The binder covers a strongly basic surface of a bacterial OsmC-like protein, where arginines and lysines from two helical stretches and a loop lie beside a small hydrophobic patch.

Target sequence: MSAESLKDTTTTVAPTKPPAKVSVAWDGEHRFDGTRQSGSPSIRMDASGKTGPSPVDTLLCALGACTGVDVVDILAKRRTPVEAFNVDIEGERFAGVPGRVTRIHLVYQIKGAGIEKEHALRAIELAVTKYCSVRDSLDPNMPITWELQLNA

Starting minibinder, 89 residues: HLARYERRFLRRQRRFRRLFRGPEDVDTAFDRIFDRAFDETLEEFDELGLPLDDDFWDAFFDIFDRALERELRRRSGRRRGRSRRRRRQ

The two are predicted to dock like this:
């Protein structure tokens, strides 16, 4: 008998955050509306792309917004707040089925007085590699790259 | 709700402007020290896996205050600092 077969018995009961709860309601054809269960404005998804982003597109949007929150917050703490923020995201897709996202590239477009390039790049790095729950929920081996356009 | 950290920052900036002596611009020196302390605090929180919450500010100001005092002593030519008021009999 080995210690490995008995391990994990020391699993601590770590505090958890309240679960995230959403509802996704079909609205005909390939259209779906997502809402928080506690109420909020909905997000339209449409696999055809005609009335809103596809489900895969919304995965990319979630990554952009989640990292964006951290970048905006870090730059505000640094006393050089953003005045404008946008991120363009491209996800490569496997050609087969399912057509999973295989690599992601993010282009951060930031404007703000006094923002230094190295500070904004550090904020992006921390957001993507440390603090973003969405990134951390994706395949850890997925290549994710980024670049910055500052005050362009 | 209080902008306590903003007031803490401004108070230190005013004090540094009053006491700083050197050939470089005082605000440039202050900003450099701020940036260094901010980066140090970020690195510490990154290494320890800590959220960037109110504890960040307390850690930051602890690091920042020590760096400011070191700079003021260096510019004044003092190495062993000020006299200690606790050294009485």
């Amino acid at each position: 008998m080995s210690a490995e077969s008995l391990k994990d018995t020391t699993t601590t009961v770590a505090p958890t955050k309240p679960p995230a709860k959403v509802s996704v309601a079909w609205d005909g054809e390939h259209r779906f509306d997502g809402t928080r269960q506690s109420g909020s404005p909905s997000i339209r998804m449409d696999a055809s792309g005609k009335t809103g982003p596809s489900p895969v597109d919304t995965l990319l949007c979630a990554l952009g917004a989640c990292t964006g929150v951290d970048v905006v917050d870090i730059l505000a703490k640094r006393r050089t707040p953003v005045e404008a923020f946008n991120v363009d995201i491209e996800g490569e897709r496997f050609a087969g089925v399912p057509g999973r996202v295989t690599r992601i590239h993010l282009v951060y477009q930031i404007k703000g007085a006094g923002i230094e390039k190295e500070h904004a790049l550090r904020a992006i790095e921390l957001a993507v590699t440390k603090y973003c729950s969405v990134r951390d929920s994706l395949d850890p081996n997925m290549p994710i790259t980024w670049e910055l356009q500052l005050n362009a | 709700h209080l902008a306590r950290y903003e007031r803490r920052f401004l108070r230190r900036q005013r004090r540094f402007r009053r006491l700083f002596r050197g050939p470089e611009d005082v605000d440039t020196a202050f900003d450099r020290i701020f940036d260094r302390a901010f980066d140090e605090t970020l690195e510490e929180f990154d290494e320890l896996g800590l959220p960037l919450d109110d504890d960040f500010w307390d850690a930051f100001f602890d690091i920042f205050d020590r760096a400011l005092e070191r700079e003021l002593r260096r510019r004044s030519g003092r190495r062993r600092g000020r006299s200690r008021r606790r050294r009485r009999q």

All structures and binding effects described here are model predictions, not experimental findings.

The binder's first helix meets target Arg79, and its second runs past target Arg78, Arg122, Leu126 and Lys130. The following loop and third helix reach target Ile74, Lys77 and Tyr131. Each mutant carries one or more swaps in the binder and is compared with the template, the best design so far.

## Mutant 1

Phe9 to Leu, Phe34 to Glu, Leu42 to Lys and Glu43 to Asp together come out far behind the starting design in the prediction. In the template, both phenylalanines rest against target Arg79, Leu42 touches target Leu126, and Glu43 pairs with target Arg122. The mutant cannot be placed reliably. Putting charges at two nonpolar contacts is a plausible cause, though no swap is isolated here.

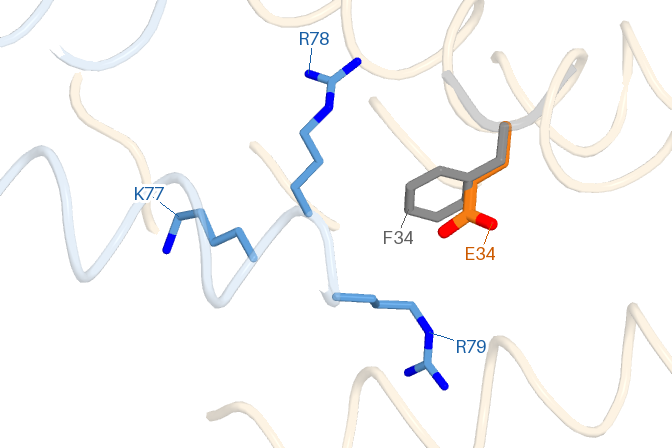
Phe34 to Glu overlaid on the template's pose, with the old side chain gray, the new one orange, and target Lys77, Arg78 and Arg79 blue. Throughout, dashed lines are the polar contacts of just the one model drawn; some don't hold up in repeat predictions, and the text doesn't count them.

## Mutant 2

Phe9 to Tyr, Asp35 to Glu, Phe38 to Glu and Leu52 to Asn bring a large predicted loss. The template's Phe38 lies along target Lys77 and Arg78, while its Leu52 covers target Ile74 and Tyr131. No dependable pose emerges, perhaps because polar replacements suit these packing sites poorly.

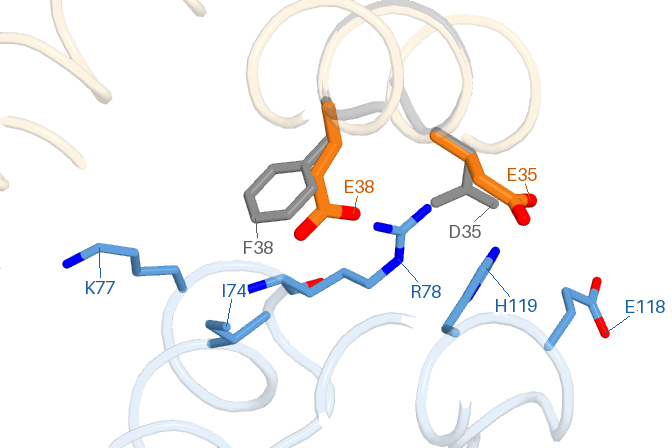
Phe38 to Glu and Asp35 to Glu on the template's pose, near target Ile74, Lys77, Arg78 and His119.

## Mutant 3

Phe34 to Glu, now alone, is predicted to bind far worse. The original ring lies against target Arg78 and Arg79, and the mutant's position is uncertain. An acid might seem a natural partner for arginines, but they also offer carbon chains and flat faces, which this position appears to use.

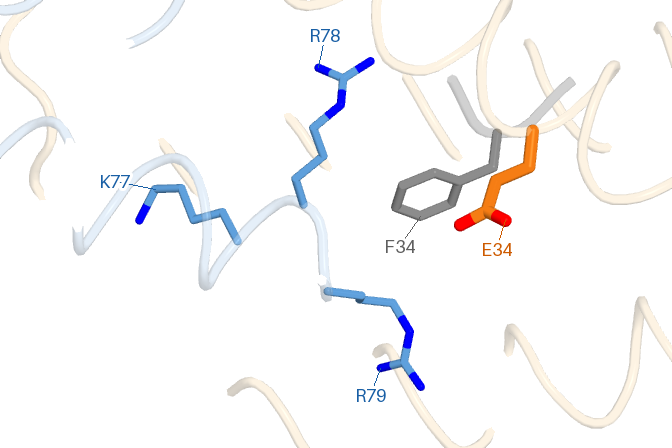
Phe34 to Glu on the template's pose, beside target Lys77, Arg78 and Arg79.

## Mutant 4

Asp35 to Gln comes out ahead in the prediction. On the binder's second helix, a salt bridge to target Arg78 gives way to hydrogen bonds with that arginine's side chain and backbone. Glutamine is longer and can donate hydrogen bonds as well as accept them, which may explain the gain. This mutant becomes the template.

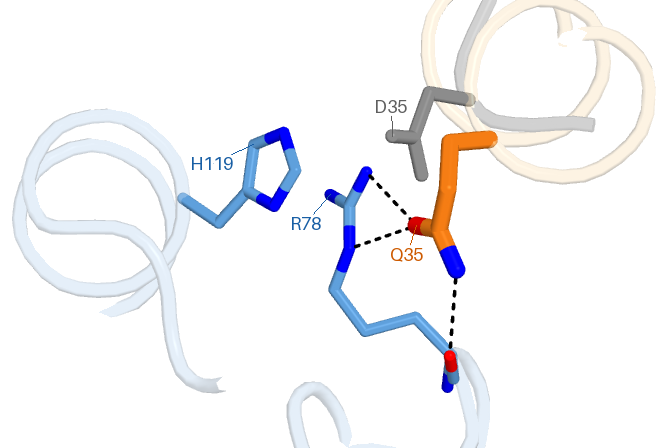
Asp35 to Gln, with target Arg78 and His119.

## Mutant 5

Phe34 to Tyr yields a predicted gain. The ring still lies against target Arg78 and Arg79, and the residue now also hydrogen-bonds to the backbone of target Lys77. Unlike glutamate, tyrosine seems to add a polar contact without sacrificing packing. Tyr34 joins Gln35 in the template.

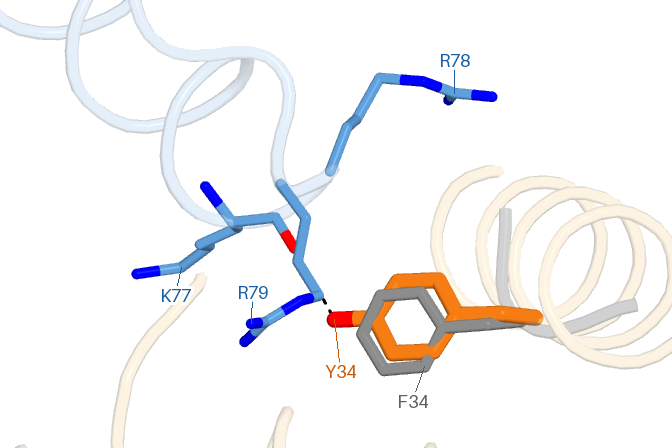
Phe34 to Tyr, with the old binder overlaid on the new pose, beside target Lys77, Arg78 and Arg79.

## Mutant 6

The combination of Asp31 to Asn, Phe38 to Val, Asp39 to Ser and Asp53 to Gly is superior by the score. Val38 keeps the contact with target Arg78 but gives up those with Ile74 and Lys77, and Ser39 replaces a salt bridge to Arg78 with a hydrogen bond. Binder Gln35 gains a bond from its own backbone to that arginine and now touches target His119. Binder positions 31 and 53 have no lasting contact before or after.

Smaller side chains may let the second helix settle more snugly, but no single swap can take the credit. All four are carried forward.

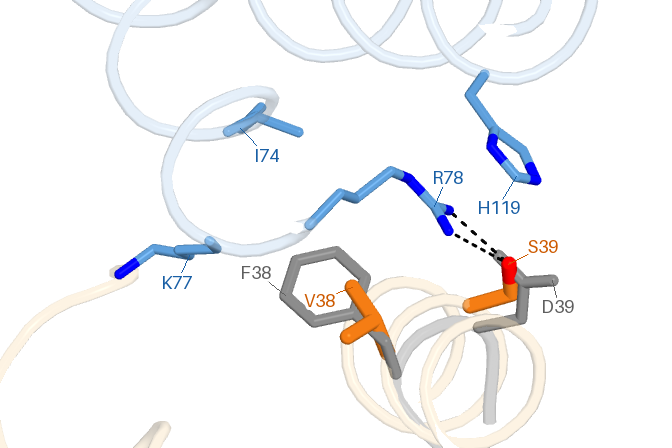
Phe38 to Val and Asp39 to Ser, with target Ile74, Lys77, Arg78 and His119.

## Mutant 7

A large predicted loss follows Phe9 to Leu, Tyr34 to Phe, Gln35 to Asn and Ser39 to Asp. Leu9 still touches target Arg79, and Asp39 restores a salt bridge to target Arg78. However, binder positions 34 and 35 lose their hydrogen bonds involving backbone atoms, and binder Tyr5 and Glu6 let go of Arg79. The regained charge pair apparently cannot make up for this thinner network.

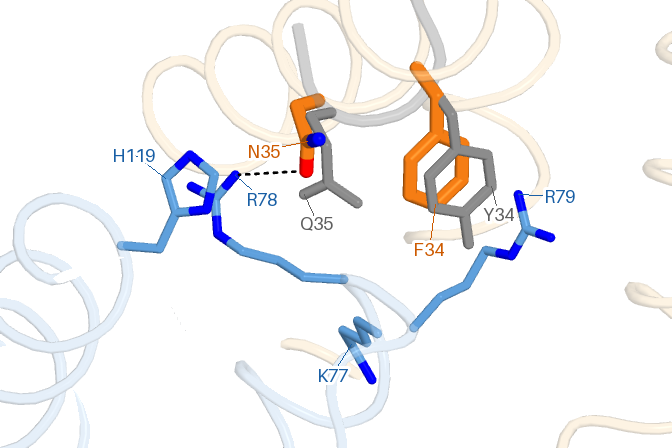
Tyr34 to Phe and Gln35 to Asn, with target Lys77, Arg78, Arg79 and His119.

## Mutant 8

With Tyr34 to Trp, Ser39 to Val, Glu43 to Lys and Asp46 to Phe, the design is predicted to bind much worse. The template's Glu43 and Asp46 both pair with target Arg122, and Asp46 also pairs with target Lys130. The mutant finds no convincing pose, possibly because it removes both acids and brings a positive charge to a basic patch.

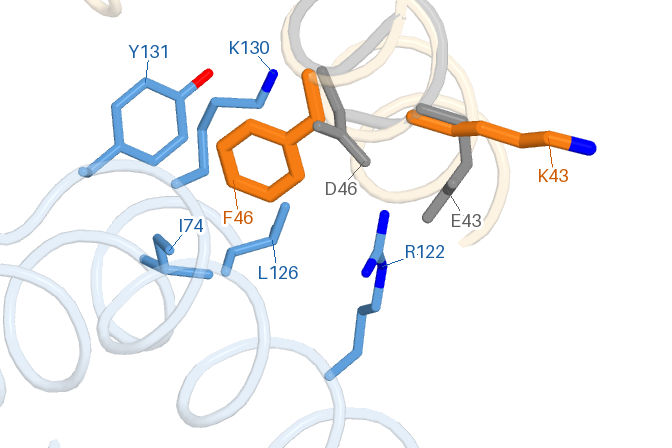
Asp46 to Phe and Glu43 to Lys on the template's pose, near target Arg122, Leu126 and Lys130.

## Mutant 9

Glu43 to Ser, Asp46 to Trp, Leu52 to Phe and Phe56 to Trp leave the design far inferior by the score. The same acids disappear, while bulkier groups replace binder Leu52, against target Ile74 and Tyr131, and binder Phe56, against target Lys77. With no trustworthy pose, lost charge pairing and crowding both remain possible causes.

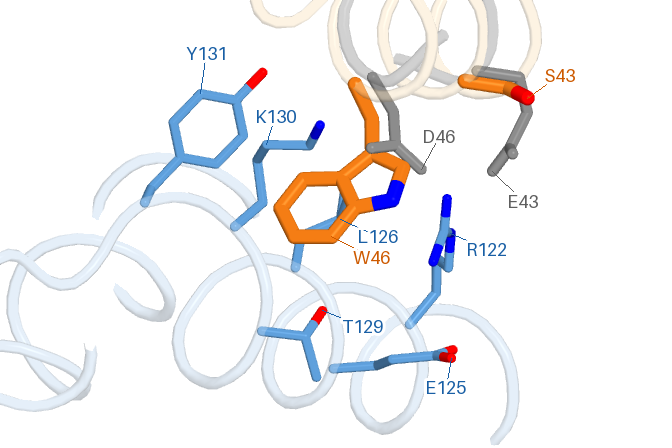
Asp46 to Trp and Glu43 to Ser on the template's pose, near target Arg122, Leu126 and Lys130.

## Mutant 10

Glu6 to Asp, Tyr34 to Thr, Glu43 to Arg and Leu50 to Phe come out far behind in the prediction. In the template, Glu6 pairs with target Arg79 and the backbone of Leu50 bonds to target Tyr131. The new contacts are unresolved, but losing the ring at 34 and facing target Arg122 with another arginine are likely liabilities.

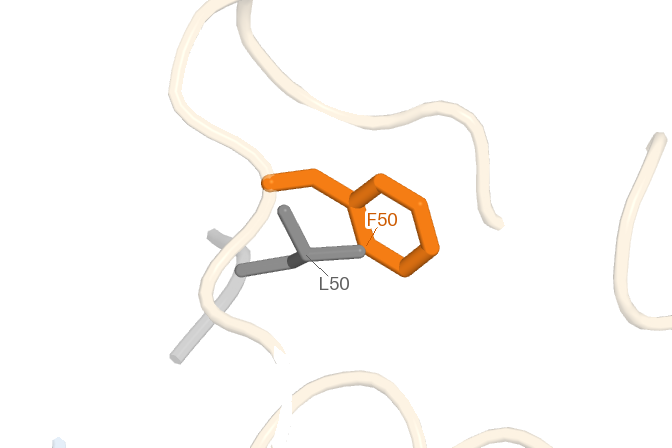
Leu50 to Phe on the template's pose, with no target residue close enough to draw.

## Mutant 11

Phe64 to Tyr gives a large predicted loss. Neither residue at this third-helix position touches the target consistently, yet the binder shifts and its Tyr5 loses a hydrogen bond to target Arg79. Direct contacts at 64 do not explain this; the hydroxyl may disturb the binder's own packing.

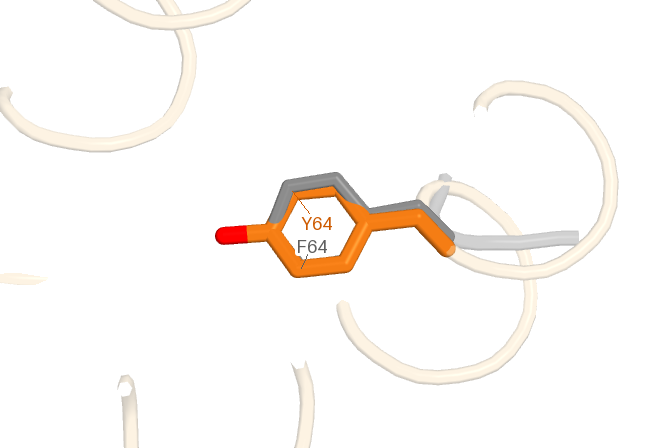
Phe64 to Tyr, with the old binder on the new pose and no target residue near enough to show.

## Mutant 12

Gln13 to Glu comes out about level in the prediction. This first-helix position has no persistent target contact in either form, so the added charge seems to lack a partner. The template keeps Gln13.

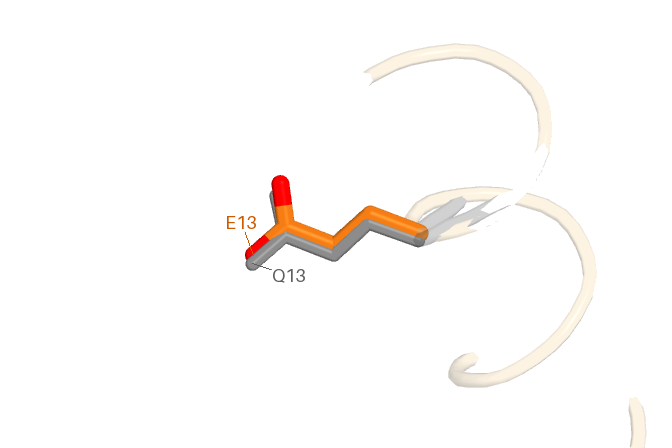
Gln13 to Glu, with the old binder on the new pose and no target residue within drawing range.

## Mutant 13

Tyr5 to Arg, Tyr34 to Leu, Leu50 to His and Phe56 to Leu produce a design predicted to bind far worse. In the template, these positions engage target Lys77, Arg78, Arg79 and Tyr131. The mutant has no settled placement, plausibly because it strips aromatic rings and hydroxyls from around the basic residues.

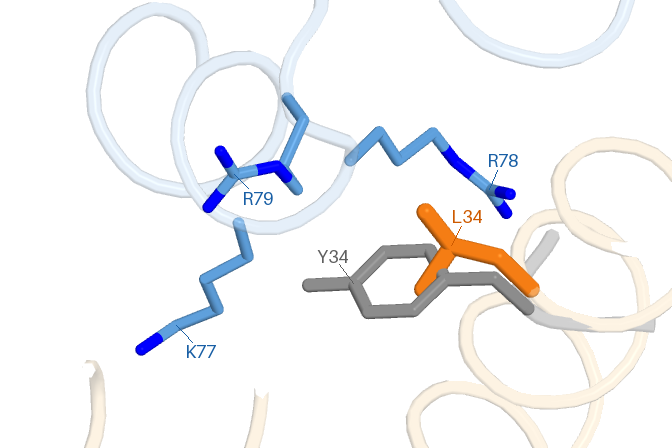
Tyr34 to Leu on the template's pose, beside target Lys77, Arg78 and Arg79.

## Mutant 14

Phe56 to Ile is far inferior by the score. The third-helix ring rests against target Lys77, whereas isoleucine makes no stable target contact. Binder Leu42 picks up target Ile74, evidently without compensating. Reach and shape seem to matter at 56, beyond hydrophobicity alone.

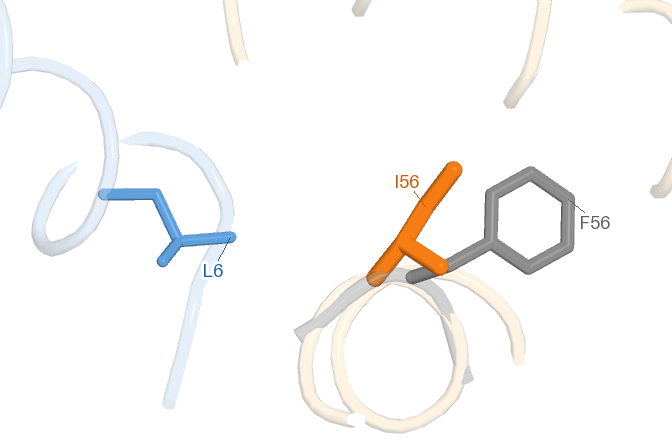
Phe56 to Ile, with the old binder on the new pose and target Leu6 drawn.

## Mutant 15

Asp46 to Gln causes a large predicted loss. The aspartate forms salt bridges with target Arg122 and Lys130, touches Leu126, and bonds to Lys130 through its own backbone. The mutant cannot be positioned with confidence. The same swap helps at binder position 35, but here, between two basic partners, the charge appears to be needed.

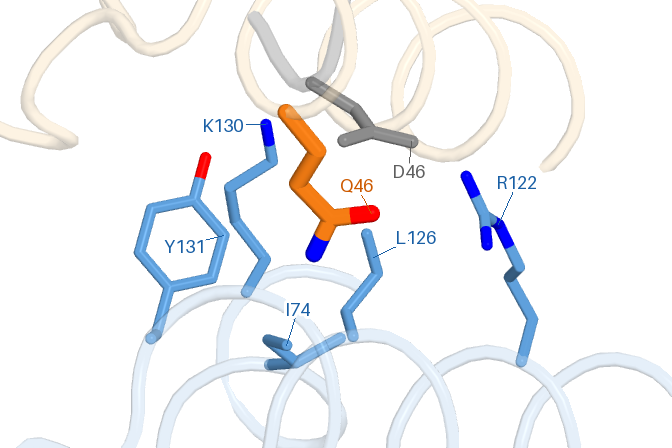
Asp46 to Gln on the template's pose, near target Arg122, Leu126 and Lys130.

## Mutant 16

Glu6 to Ala, Phe9 to Tyr, Leu42 to Val and Phe56 to Met fall far behind in the prediction. The original residues engage target Arg79, Leu126 and Lys77, and no reliable pose shows what replaces those contacts. Losing the ring at 56 fits the isoleucine result, though the missing acid at 6 or either other swap may contribute.

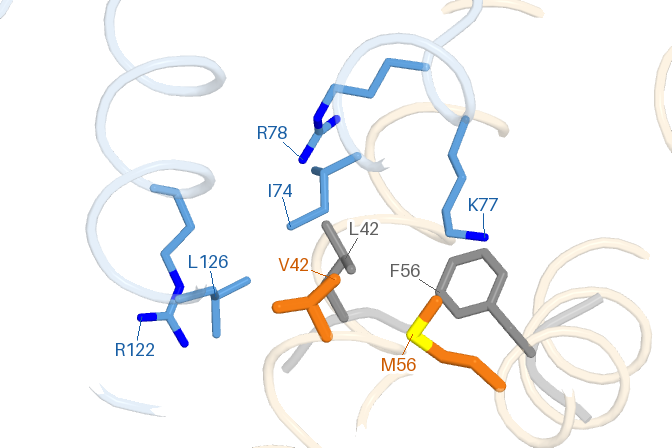
Leu42 to Val and Phe56 to Met on the template's pose, near target Ile74, Lys77 and Leu126.

## What the predictions favor

The best design is mutant 6, which is predicted to bind far better than the start. It carries Asp31 to Asn, Phe34 to Tyr, Asp35 to Gln, Phe38 to Val, Asp39 to Ser and Asp53 to Gly.

Final sequence: HLARYERRFLRRQRRFRRLFRGPEDVDTAFNRIYQRAVSETLEEFDELGLPLGDDFWDAFFDIFDRALERELRRRSGRRRGRSRRRRRQ

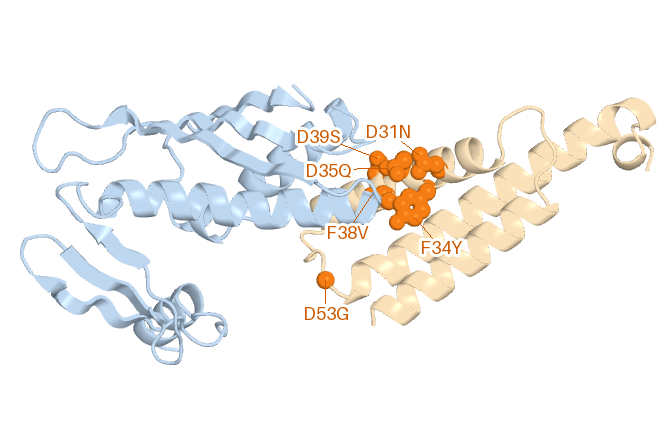
The final complex, with the target pale blue, the binder pale orange and side chains that differ from the start as orange spheres.

Around target Lys77, Arg78 and Arg79, the predictions favor aromatic packing and neutral hydrogen bonding, especially to the backbone. Single swaps support binder Tyr34, Gln35 and Phe56, while the smaller Val38 and Ser39 are supported only as part of a group. Binder Tyr5, Glu6, Phe9 and Trp57 complete this side of the interface.

At target Arg122 and Lys130, the predictions favor acids: binder Asp46 most clearly, and probably Glu43. Binder Leu42 and Leu52 cover the neighboring hydrophobic patch, and the backbone of Leu50 bonds to target Tyr131, though none of these is varied alone.

The swaps to avoid remove the rings at binder positions 34 or 56, neutralize Asp46, or add a hydroxyl to Phe64. Even on this basic surface, negative charge appears useful only where it meets a partner without displacing good packing or hydrogen bonds.